# Designing a nanobody against an archaeal NifU family protein

The target is a NifU family protein, or possibly one domain of it, from a Candidatus Bathyarchaeota archaeon.

Target sequence: MYERVRRVLDEKVTPLLRAEGGFIKLIDVSEDGRVLVEMGGACAGCPFKQLTIKGFVERLVKQEVPEVREVQVLA

Starting nanobody sequence: DVQLVESGGGLVQAGGSLRVSCAASGRTLSLIAVGWFRQAPGKEREFVAAIEWIFGDTYYADSVKGRFTISRDSAKNTVYLQMNSLKPEDTAVYYCAAVTAFSGEPYYREDLYNYWGQGTQVTVSS

Backbone model:
């Protein structure tokens, strides 16, 4: 599960975030389908933008890796 | 950078149909959404329609809902606007535009769009 989630983030999310000076880092994937990520750069300083990116990432990861239940952003 | 080229504009009679296209090139992996705006002579540019690039969700201005359909062909990096039941008030230059940065703002906001095409003229005669 971890490698499948990492691949989705690297291939589909990272290019979008790099265009605006941000990054996303996979921290952990639990056996029960919880994914923990860290967001940084220009993305980190705007709570509204961070929620939008979290929603996009969660929708995409669940679509590509159905075993994922939720994506959480490290505080 | 993303480059956008519109095509397919022209002259059409009221009640007719026309399809305009927007070809995207360059850093197309950065696309979040593509939208259409239009500007009639002496008026401010206004939102027409948008489509989310990855998820395909669509958004329409009230004035065109039910008459216009936005779609995409991701294999060709092309967005289409099918315009049916055209009216003289649809006469405008139609611009394609791209969103490449996350913001959480609604797609009808013009300031969300980072890249713009040069436009294609659509003229609807009575």
């Amino acid at each position: 599960m971890y490698e499948r989630v990492r691949r989705v983030l690297d291939e589909k999310v990272t290019p979008l975030l790099r265009a605006e000076g941000g990054f996303i880092k996979l921290i952990d994937v639990s056996e029960d389908g919880r994914v923990l990520v860290e967001m940084g750069g220009a993305c980190a300083g705007c709570p509204f933008k961070q929620l939008t990116i979290k929603g996009f990432v969660e929708r995409l990861v669940k679509q590509e890796v159905p075993e994922v239940r939720e994506v959480q952003v490290l505080a | 950078d993303v480059q956008l080229v519109e095509s397919g504009g022209g002259l059409v009679q009221a009640g007719g149909s026309l399809r305009v296209s927007c070809a995207a090139s360059g850093r197309t992996l950065s696309l979040i959404a593509v939208g259409w705006f239009r500007q009639a002579p002496g008026k401010e540019r206004e939102f027409v329609a948008a489509i989310e690039w990855i998820f395909g969700d669509t958004y329409y201005a009230d004035s065109v809902k039910g008459r216009f359909t936005i779609s995409r062909d991701s294999a060709k990096n092309t967005v289409y606007l099918q315009m049916n039941s055209l009216k003289p008030e649809d006469t405008a230059v139609y611009y394609c535009a791209a969103v490449t940065a996350f913001s959480g703002e609604p797609y009808y906001r013009e300031d969300l769009y980072n890249y713009w095409g040069q436009g294609t003229q659509v003229t609807v005669s009575s």

The site is a helical surface of the target, with Pro15, Leu16, Leu17 and Glu20 on one side and the stretch from Phe48 to Gln63 on the other. The nanobody approaches with its three loops, CDR1, CDR2 and CDR3. Residues are numbered sequentially along each chain, not by an antibody scheme.

All structures and binding effects here come from computation, and none from measurement. In each round, a script mutates the running best nanobody, and the variant is compared with it.

## CDR3 and the flanks of the site

Q: Binder Thr100, in CDR3, only grazes target Ala19. What does Thr100Val do?

A: It is predicted to weaken binding, and the starting design stays. The variant cannot be placed reliably on the target. Valine is about the size of threonine but lacks its hydroxyl, which may help shape the loop.

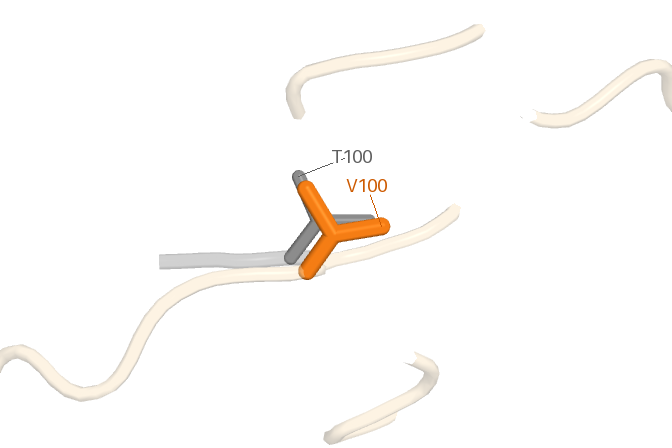
Thr100Val laid onto the earlier pose, with the old side chain gray and the new one orange; target residues, blue in these close-ups, are too distant to appear here. Each close-up shows one of several predicted models, with close polar atoms joined by dashes; the text follows the consensus of the predictions, so the two can differ.

Q: Binder Leu29 brushes target Pro15 and Leu16, while binder Ser103 brushes target Phe48 and Thr52. How does Leu29Ile/Ser103Thr fare?

A: Computed binding is essentially unchanged, so neither mutation is kept. Ile29 rests against target Pro15, and Thr103 just reaches target Thr52. Both swaps are conservative and probably too peripheral to matter much.

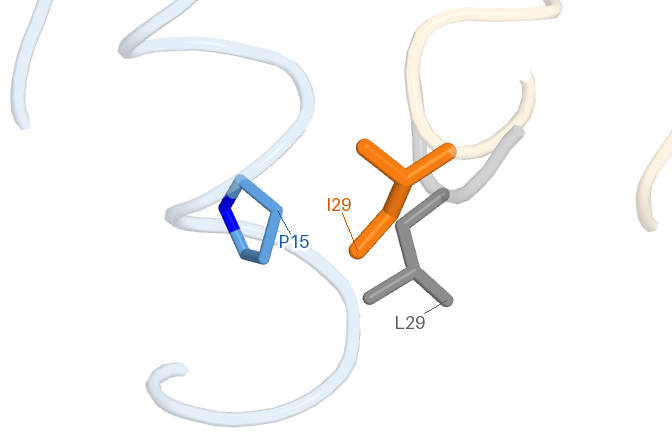
Leu29Ile beside target Pro15.

Q: Binder Asp57 forms a salt bridge with target Arg59. What follows from Leu29Pro/Asp57Gly, which also replaces the leucine near target Pro15 and Leu16?

A: The pair underperforms in silico and is dropped. No dependable pose emerges. Glycine cannot make the salt bridge, and proline restricts the CDR1 backbone, so either could be responsible.

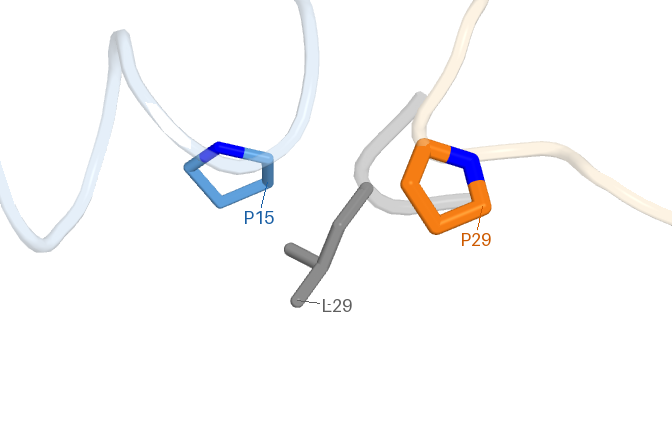
Leu29Pro beside target Pro15.

Q: Binder Phe102 sits among target Leu16, Leu17, Glu20, Ile53 and Phe56, and its backbone hydrogen-bonds to Glu20. Binder Gly104 skims target Thr52. What about Phe102Tyr/Gly104Thr?

A: The modelled interaction gets weaker, and the starting design remains. The variant's placement is uncertain. Tyrosine may push a hydroxyl into greasy surroundings, or the branched threonine may strain the loop.

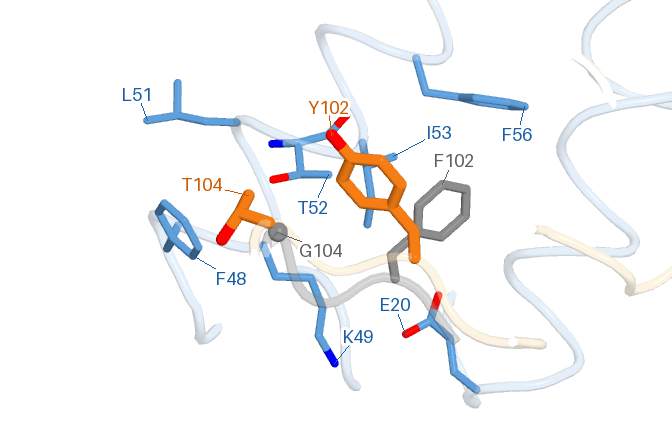
Phe102Tyr/Gly104Thr laid onto the earlier pose, among target Glu20, Phe48, Lys49, Leu51, Thr52, Ile53 and Phe56.

## The rim from target Pro15 to Glu20

Q: Binder Ser30 lightly contacts target Pro15, Leu16 and Ala19, and binder Gly104 still skims target Thr52. What comes of Ser30Arg/Gly104Ala?

A: Computed binding goes up, and this becomes the running best. Arg30 lies against target Ala19, and Ala104 meets target Phe48. Arginine's long hydrocarbon stem and alanine's methyl plausibly add nonpolar contact at opposite edges of the site, though their shares cannot be separated.

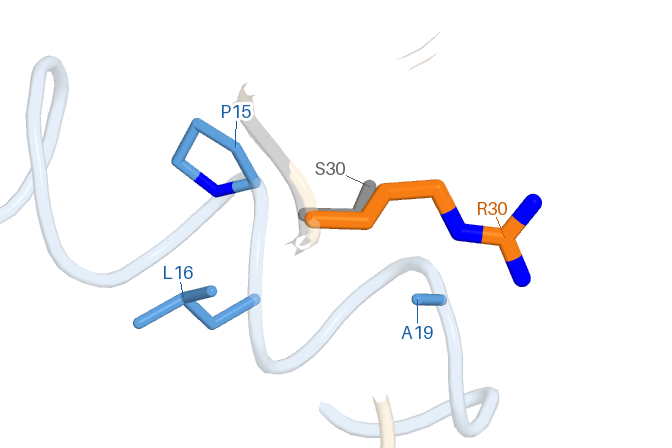
Ser30Arg with target Pro15, Leu16 and Ala19.

Q: Binder Arg30 now leans on target Ala19, and binder Phe55 covers target Phe56, Arg59 and Leu60. How does Arg30Gly/Phe55Lys compare?

A: It is expected to reduce affinity sharply and is discarded. The model finds no convincing arrangement. Glycine removes the side chain at the rim, while lysine trades an aromatic surface for a positive charge near target Arg59. Both could hurt.

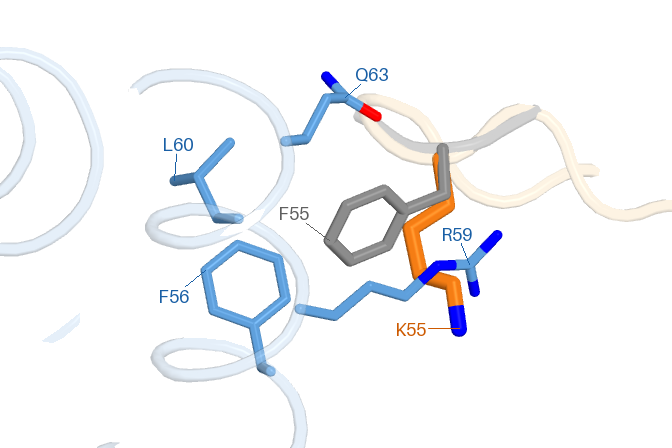
Phe55Lys laid onto the earlier pose, near target Phe56, Arg59, Leu60 and Gln63.

Q: Binder Glu105 has no lasting target contact. What happens with Arg30Ser/Glu105Gly, which also restores serine beside target Ala19?

A: Computed binding goes down steeply, so Arg30 and Glu105 stay. The pose is unresolved. The starting design could be placed with Ser30, which hints that glycine contributes by loosening CDR3, but it is not tested alone.

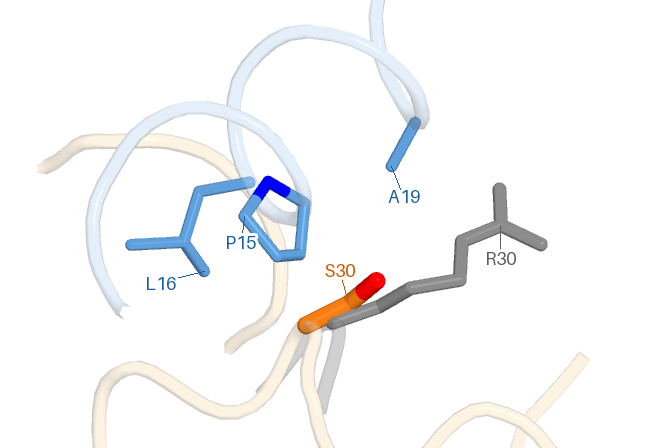
Arg30Ser with target Pro15, Leu16 and Ala19.

Q: Binder Ala101 rests against target Glu20. What is the effect of Ala101Arg?

A: It outperforms the running best in silico and is carried forward. Arg101 keeps the contact with target Glu20. Elsewhere, binder Arg30 shifts from target Ala19 to Pro15, and binder Phe102 gains target Lys49. A long, positive side chain probably suits the acidic glutamate, although the model shows no salt bridge between them.

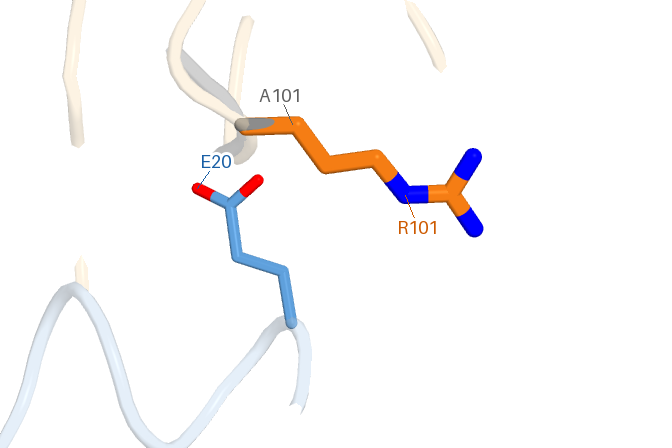
Ala101Arg beside target Glu20.

## The surface around target Phe56

Q: Binder Phe55 covers target Phe56, Arg59 and Leu60. Binder Phe102 contacts target Leu16, Leu17, Lys49, Ile53 and Phe56, with its backbone bonded to Glu20. What does Phe55Gln/Phe102Ile do?

A: The modelled interaction gets much weaker, and both phenylalanines are retained. No trustworthy pose is found. Polar glutamine and smaller, branched isoleucine probably cannot replace broad rings on this hydrophobic surface, though either loss might dominate.

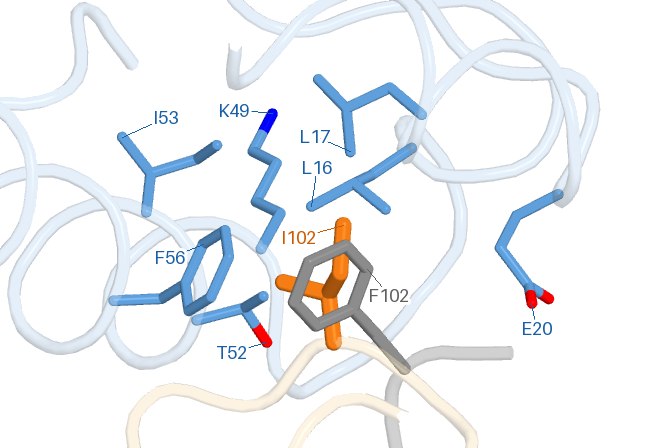
Phe102Ile among target Leu16, Leu17, Glu20, Lys49, Thr52, Ile53 and Phe56.

Q: Binder Ile54 touches target Phe56, and binder Asp57 pairs with target Arg59. How does Ile54Thr/Asp57Leu turn out?

A: This pair is predicted to weaken binding greatly and is set aside. Its position on the target is unclear. Leucine cannot form the salt bridge, and the shorter threonine may lose touch with target Phe56. Both Asp57 replacements point the same way, but each comes with another mutation.

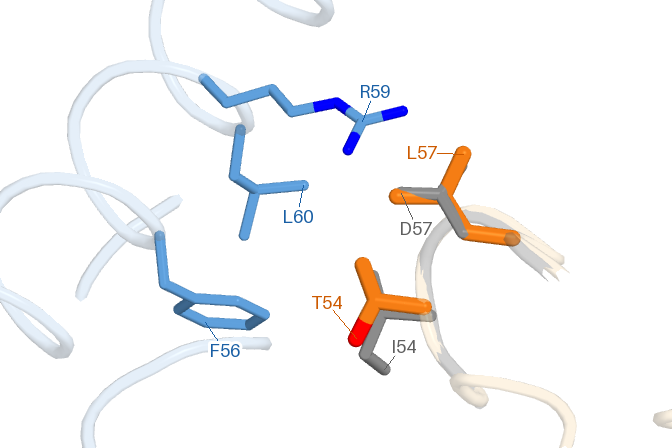
Ile54Thr/Asp57Leu laid onto the earlier pose, near target Phe56, Arg59 and Leu60.

Q: Binder Ile54 still touches target Phe56, whereas binder Asp111 makes no steady contact. What about Ile54Gln/Asp111Glu?

A: The pair is expected to enhance affinity, and both mutations join the running best. Gln54 reaches target Leu60 as well as Phe56, while Glu111 has no steady contact either. Glutamine is longer than isoleucine or threonine, so reach may matter more here than hydrophobicity. An indirect effect of Glu111 remains possible.

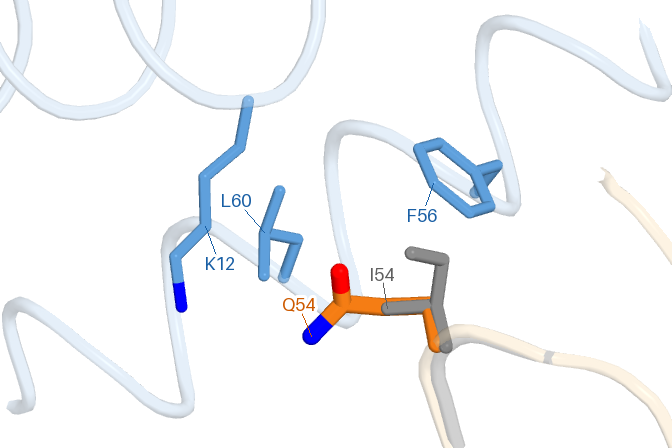
Ile54Gln with target Lys12, Phe56 and Leu60.

## CDR1 and its neighbouring loops

Q: In the running best, neither binder Leu29 nor Glu105 holds a steady target contact. What follows from Leu29Trp/Glu105Leu?

A: Computed binding goes down, and the pair is not kept. Trp29 settles against target Pro15 and Ala19, Leu105 makes no lasting contact, and binder Glu52 gains a salt bridge with target Arg59. However, binder Arg30 loses target Pro15 and Leu16, both of which it contacts in the running best. The bulky ring may be displacing it.

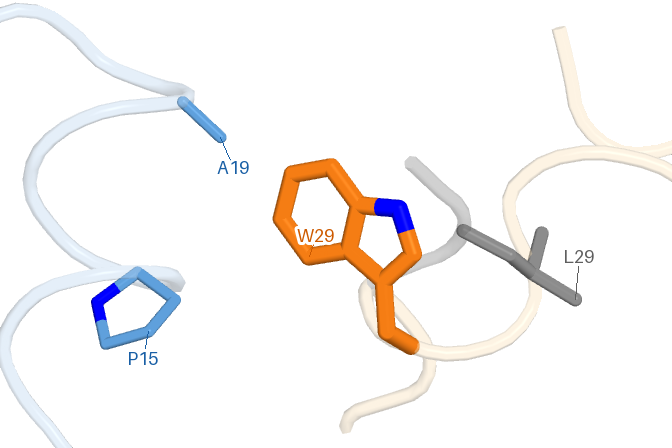
Leu29Trp with target Pro15 and Ala19.

Q: Binder Leu31 makes only glancing contact with target Leu16. What does Leu31Ile change?

A: It underperforms badly in silico, so leucine stays. Ile31 still just grazes target Leu16, but binder Arg30 slides from target Pro15 and Leu16 to Ala19, and binder Phe102 loses target Lys49. Binder Glu52 gains the salt bridge with target Arg59. Branching close to the backbone may reshape CDR1 and disturb its neighbours.

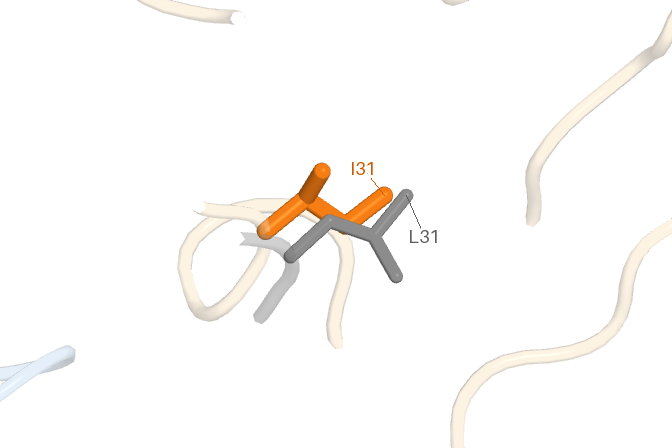
Leu31Ile, with no target residue near enough to draw.

Q: Binder Leu31 and Ile32 both skim target Leu16. How does Leu31Ile/Ile32Leu fare?

A: The modelled interaction gets far weaker, and the running best stands. Ile31 remains marginal, Leu32 presses against target Leu16 and Phe56, and the bridge from binder Glu52 to target Arg59 appears again. Yet binder Arg30 again trades target Pro15 and Leu16 for Ala19, and binder Ala104 loses target Phe48. Leu32's new contacts apparently cannot make up for Ile31.

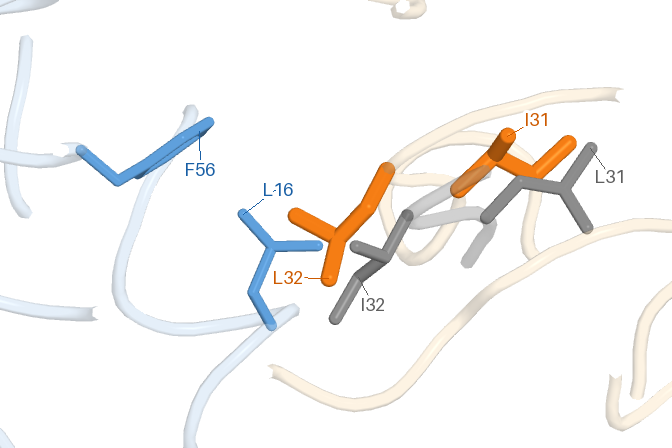
Leu31Ile/Ile32Leu with target Leu16 and Phe56.

Q: Binder Ile32 skims target Leu16, and binder Glu105 has no regular partner on the target. What comes of Ile32Leu/Glu105Leu?

A: A large drop in affinity is expected, and neither mutation is adopted. The variant cannot be positioned with confidence. Each mutation has appeared in a variant with a defined pose, so the contacts do not explain this result.

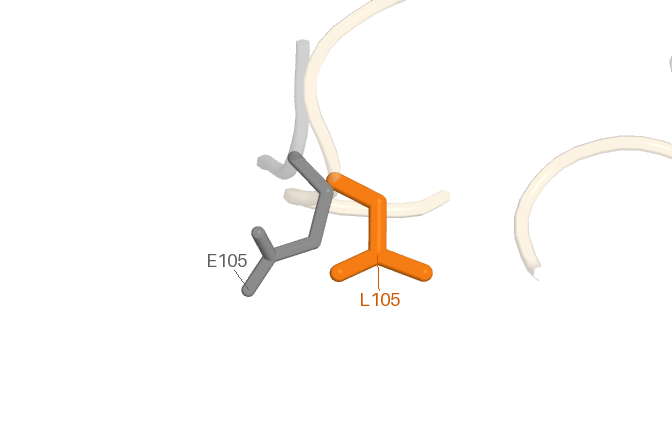
Glu105Leu laid onto the earlier pose, with no target residue near enough to draw.

Q: Binder Leu29 has no steady target contact. What does Leu29Trp do alone?

A: It is predicted to weaken binding, and Leu29 stays. Trp29 again contacts target Pro15 and Ala19, while binder Arg30 lets go of target Pro15 and Leu16. Tryptophan alone is enough to cause this exchange, which suggests that it competes with the arginine for the rim.

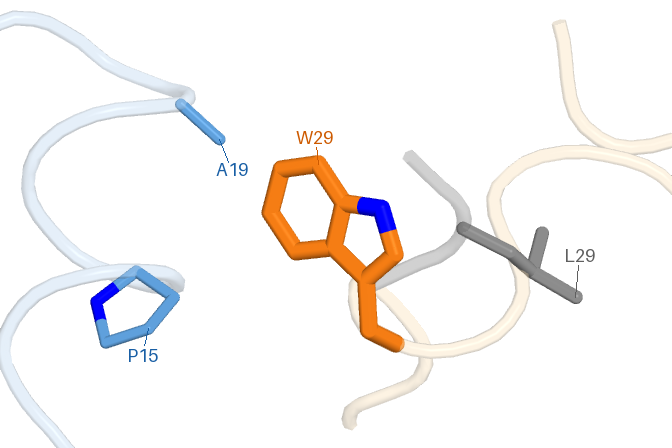
Leu29Trp alone, beside target Pro15 and Ala19.

Q: Binder Phe55 lies across target Phe56, Arg59 and Leu60, and binder Arg101 rests on target Glu20. What about Phe55Pro/Arg101Ser?

A: Computed binding goes down dramatically, and the variant is rejected. No reliable pose is obtained. Proline removes the aromatic ring and constrains CDR2, while serine gives up arginine's reach and charge. Both plausibly contribute.

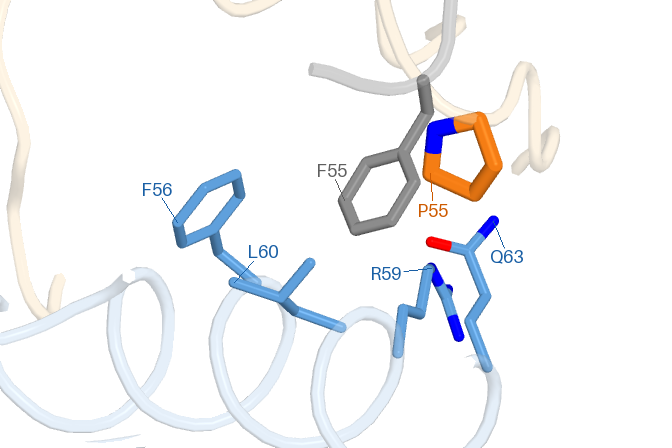
Phe55Pro near target Phe56, Arg59, Leu60 and Gln63.

## What this target wants from a binder

The best design overall carries Ser30Arg/Ile54Gln/Ala101Arg/Gly104Ala/Asp111Glu. It outperforms the starting nanobody in silico by a wide margin, though its predicted interface is only moderately confident.

Final nanobody sequence: DVQLVESGGGLVQAGGSLRVSCAASGRTLRLIAVGWFRQAPGKEREFVAAIEWQFGDTYYADSVKGRFTISRDSAKNTVYLQMNSLKPEDTAVYYCAAVTRFSAEPYYREELYNYWGQGTQVTVSS

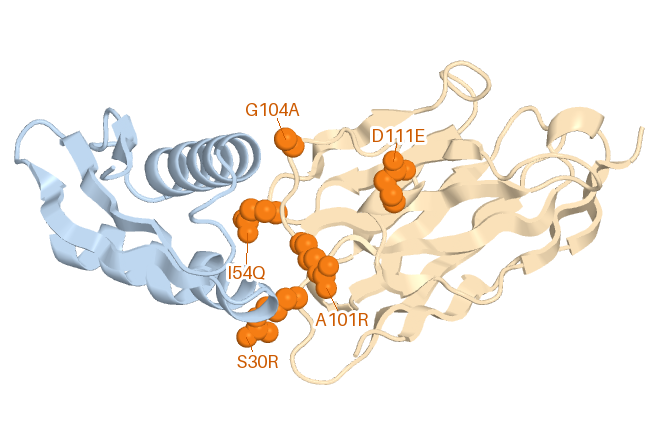
The whole final complex, with the target pale blue, the binder pale orange and the side chains that differ from the start as orange spheres.

The predictions favor an aromatic core. Binder Phe102 sits among target Leu16, Leu17, Lys49, Ile53 and Phe56, with its backbone bonded to Glu20, and binder Phe55 covers target Phe56, Arg59 and Leu60. Every variant replacing either ring does worse, although always with a second mutation present.

Around that core, they favor complementary charge: binder Arg101 beside target Glu20, the only gain traced to a single mutation, and binder Asp57 paired with target Arg59. At the edges, evidence from paired mutations supports long side chains, with binder Arg30 along target Pro15 and Leu16 and binder Gln54 reaching target Phe56 and Leu60. It also supports a small one, binder Ala104, against target Phe48.

The predictions argue against tryptophan at binder position 29 and against subtle changes that may reshape a loop, such as Leu31Ile and Thr100Val. Replacing binder Ile32 or Glu105 also calls for caution. On this target, a new contact, even a salt bridge, is not expected to help when it costs established contacts along the rim.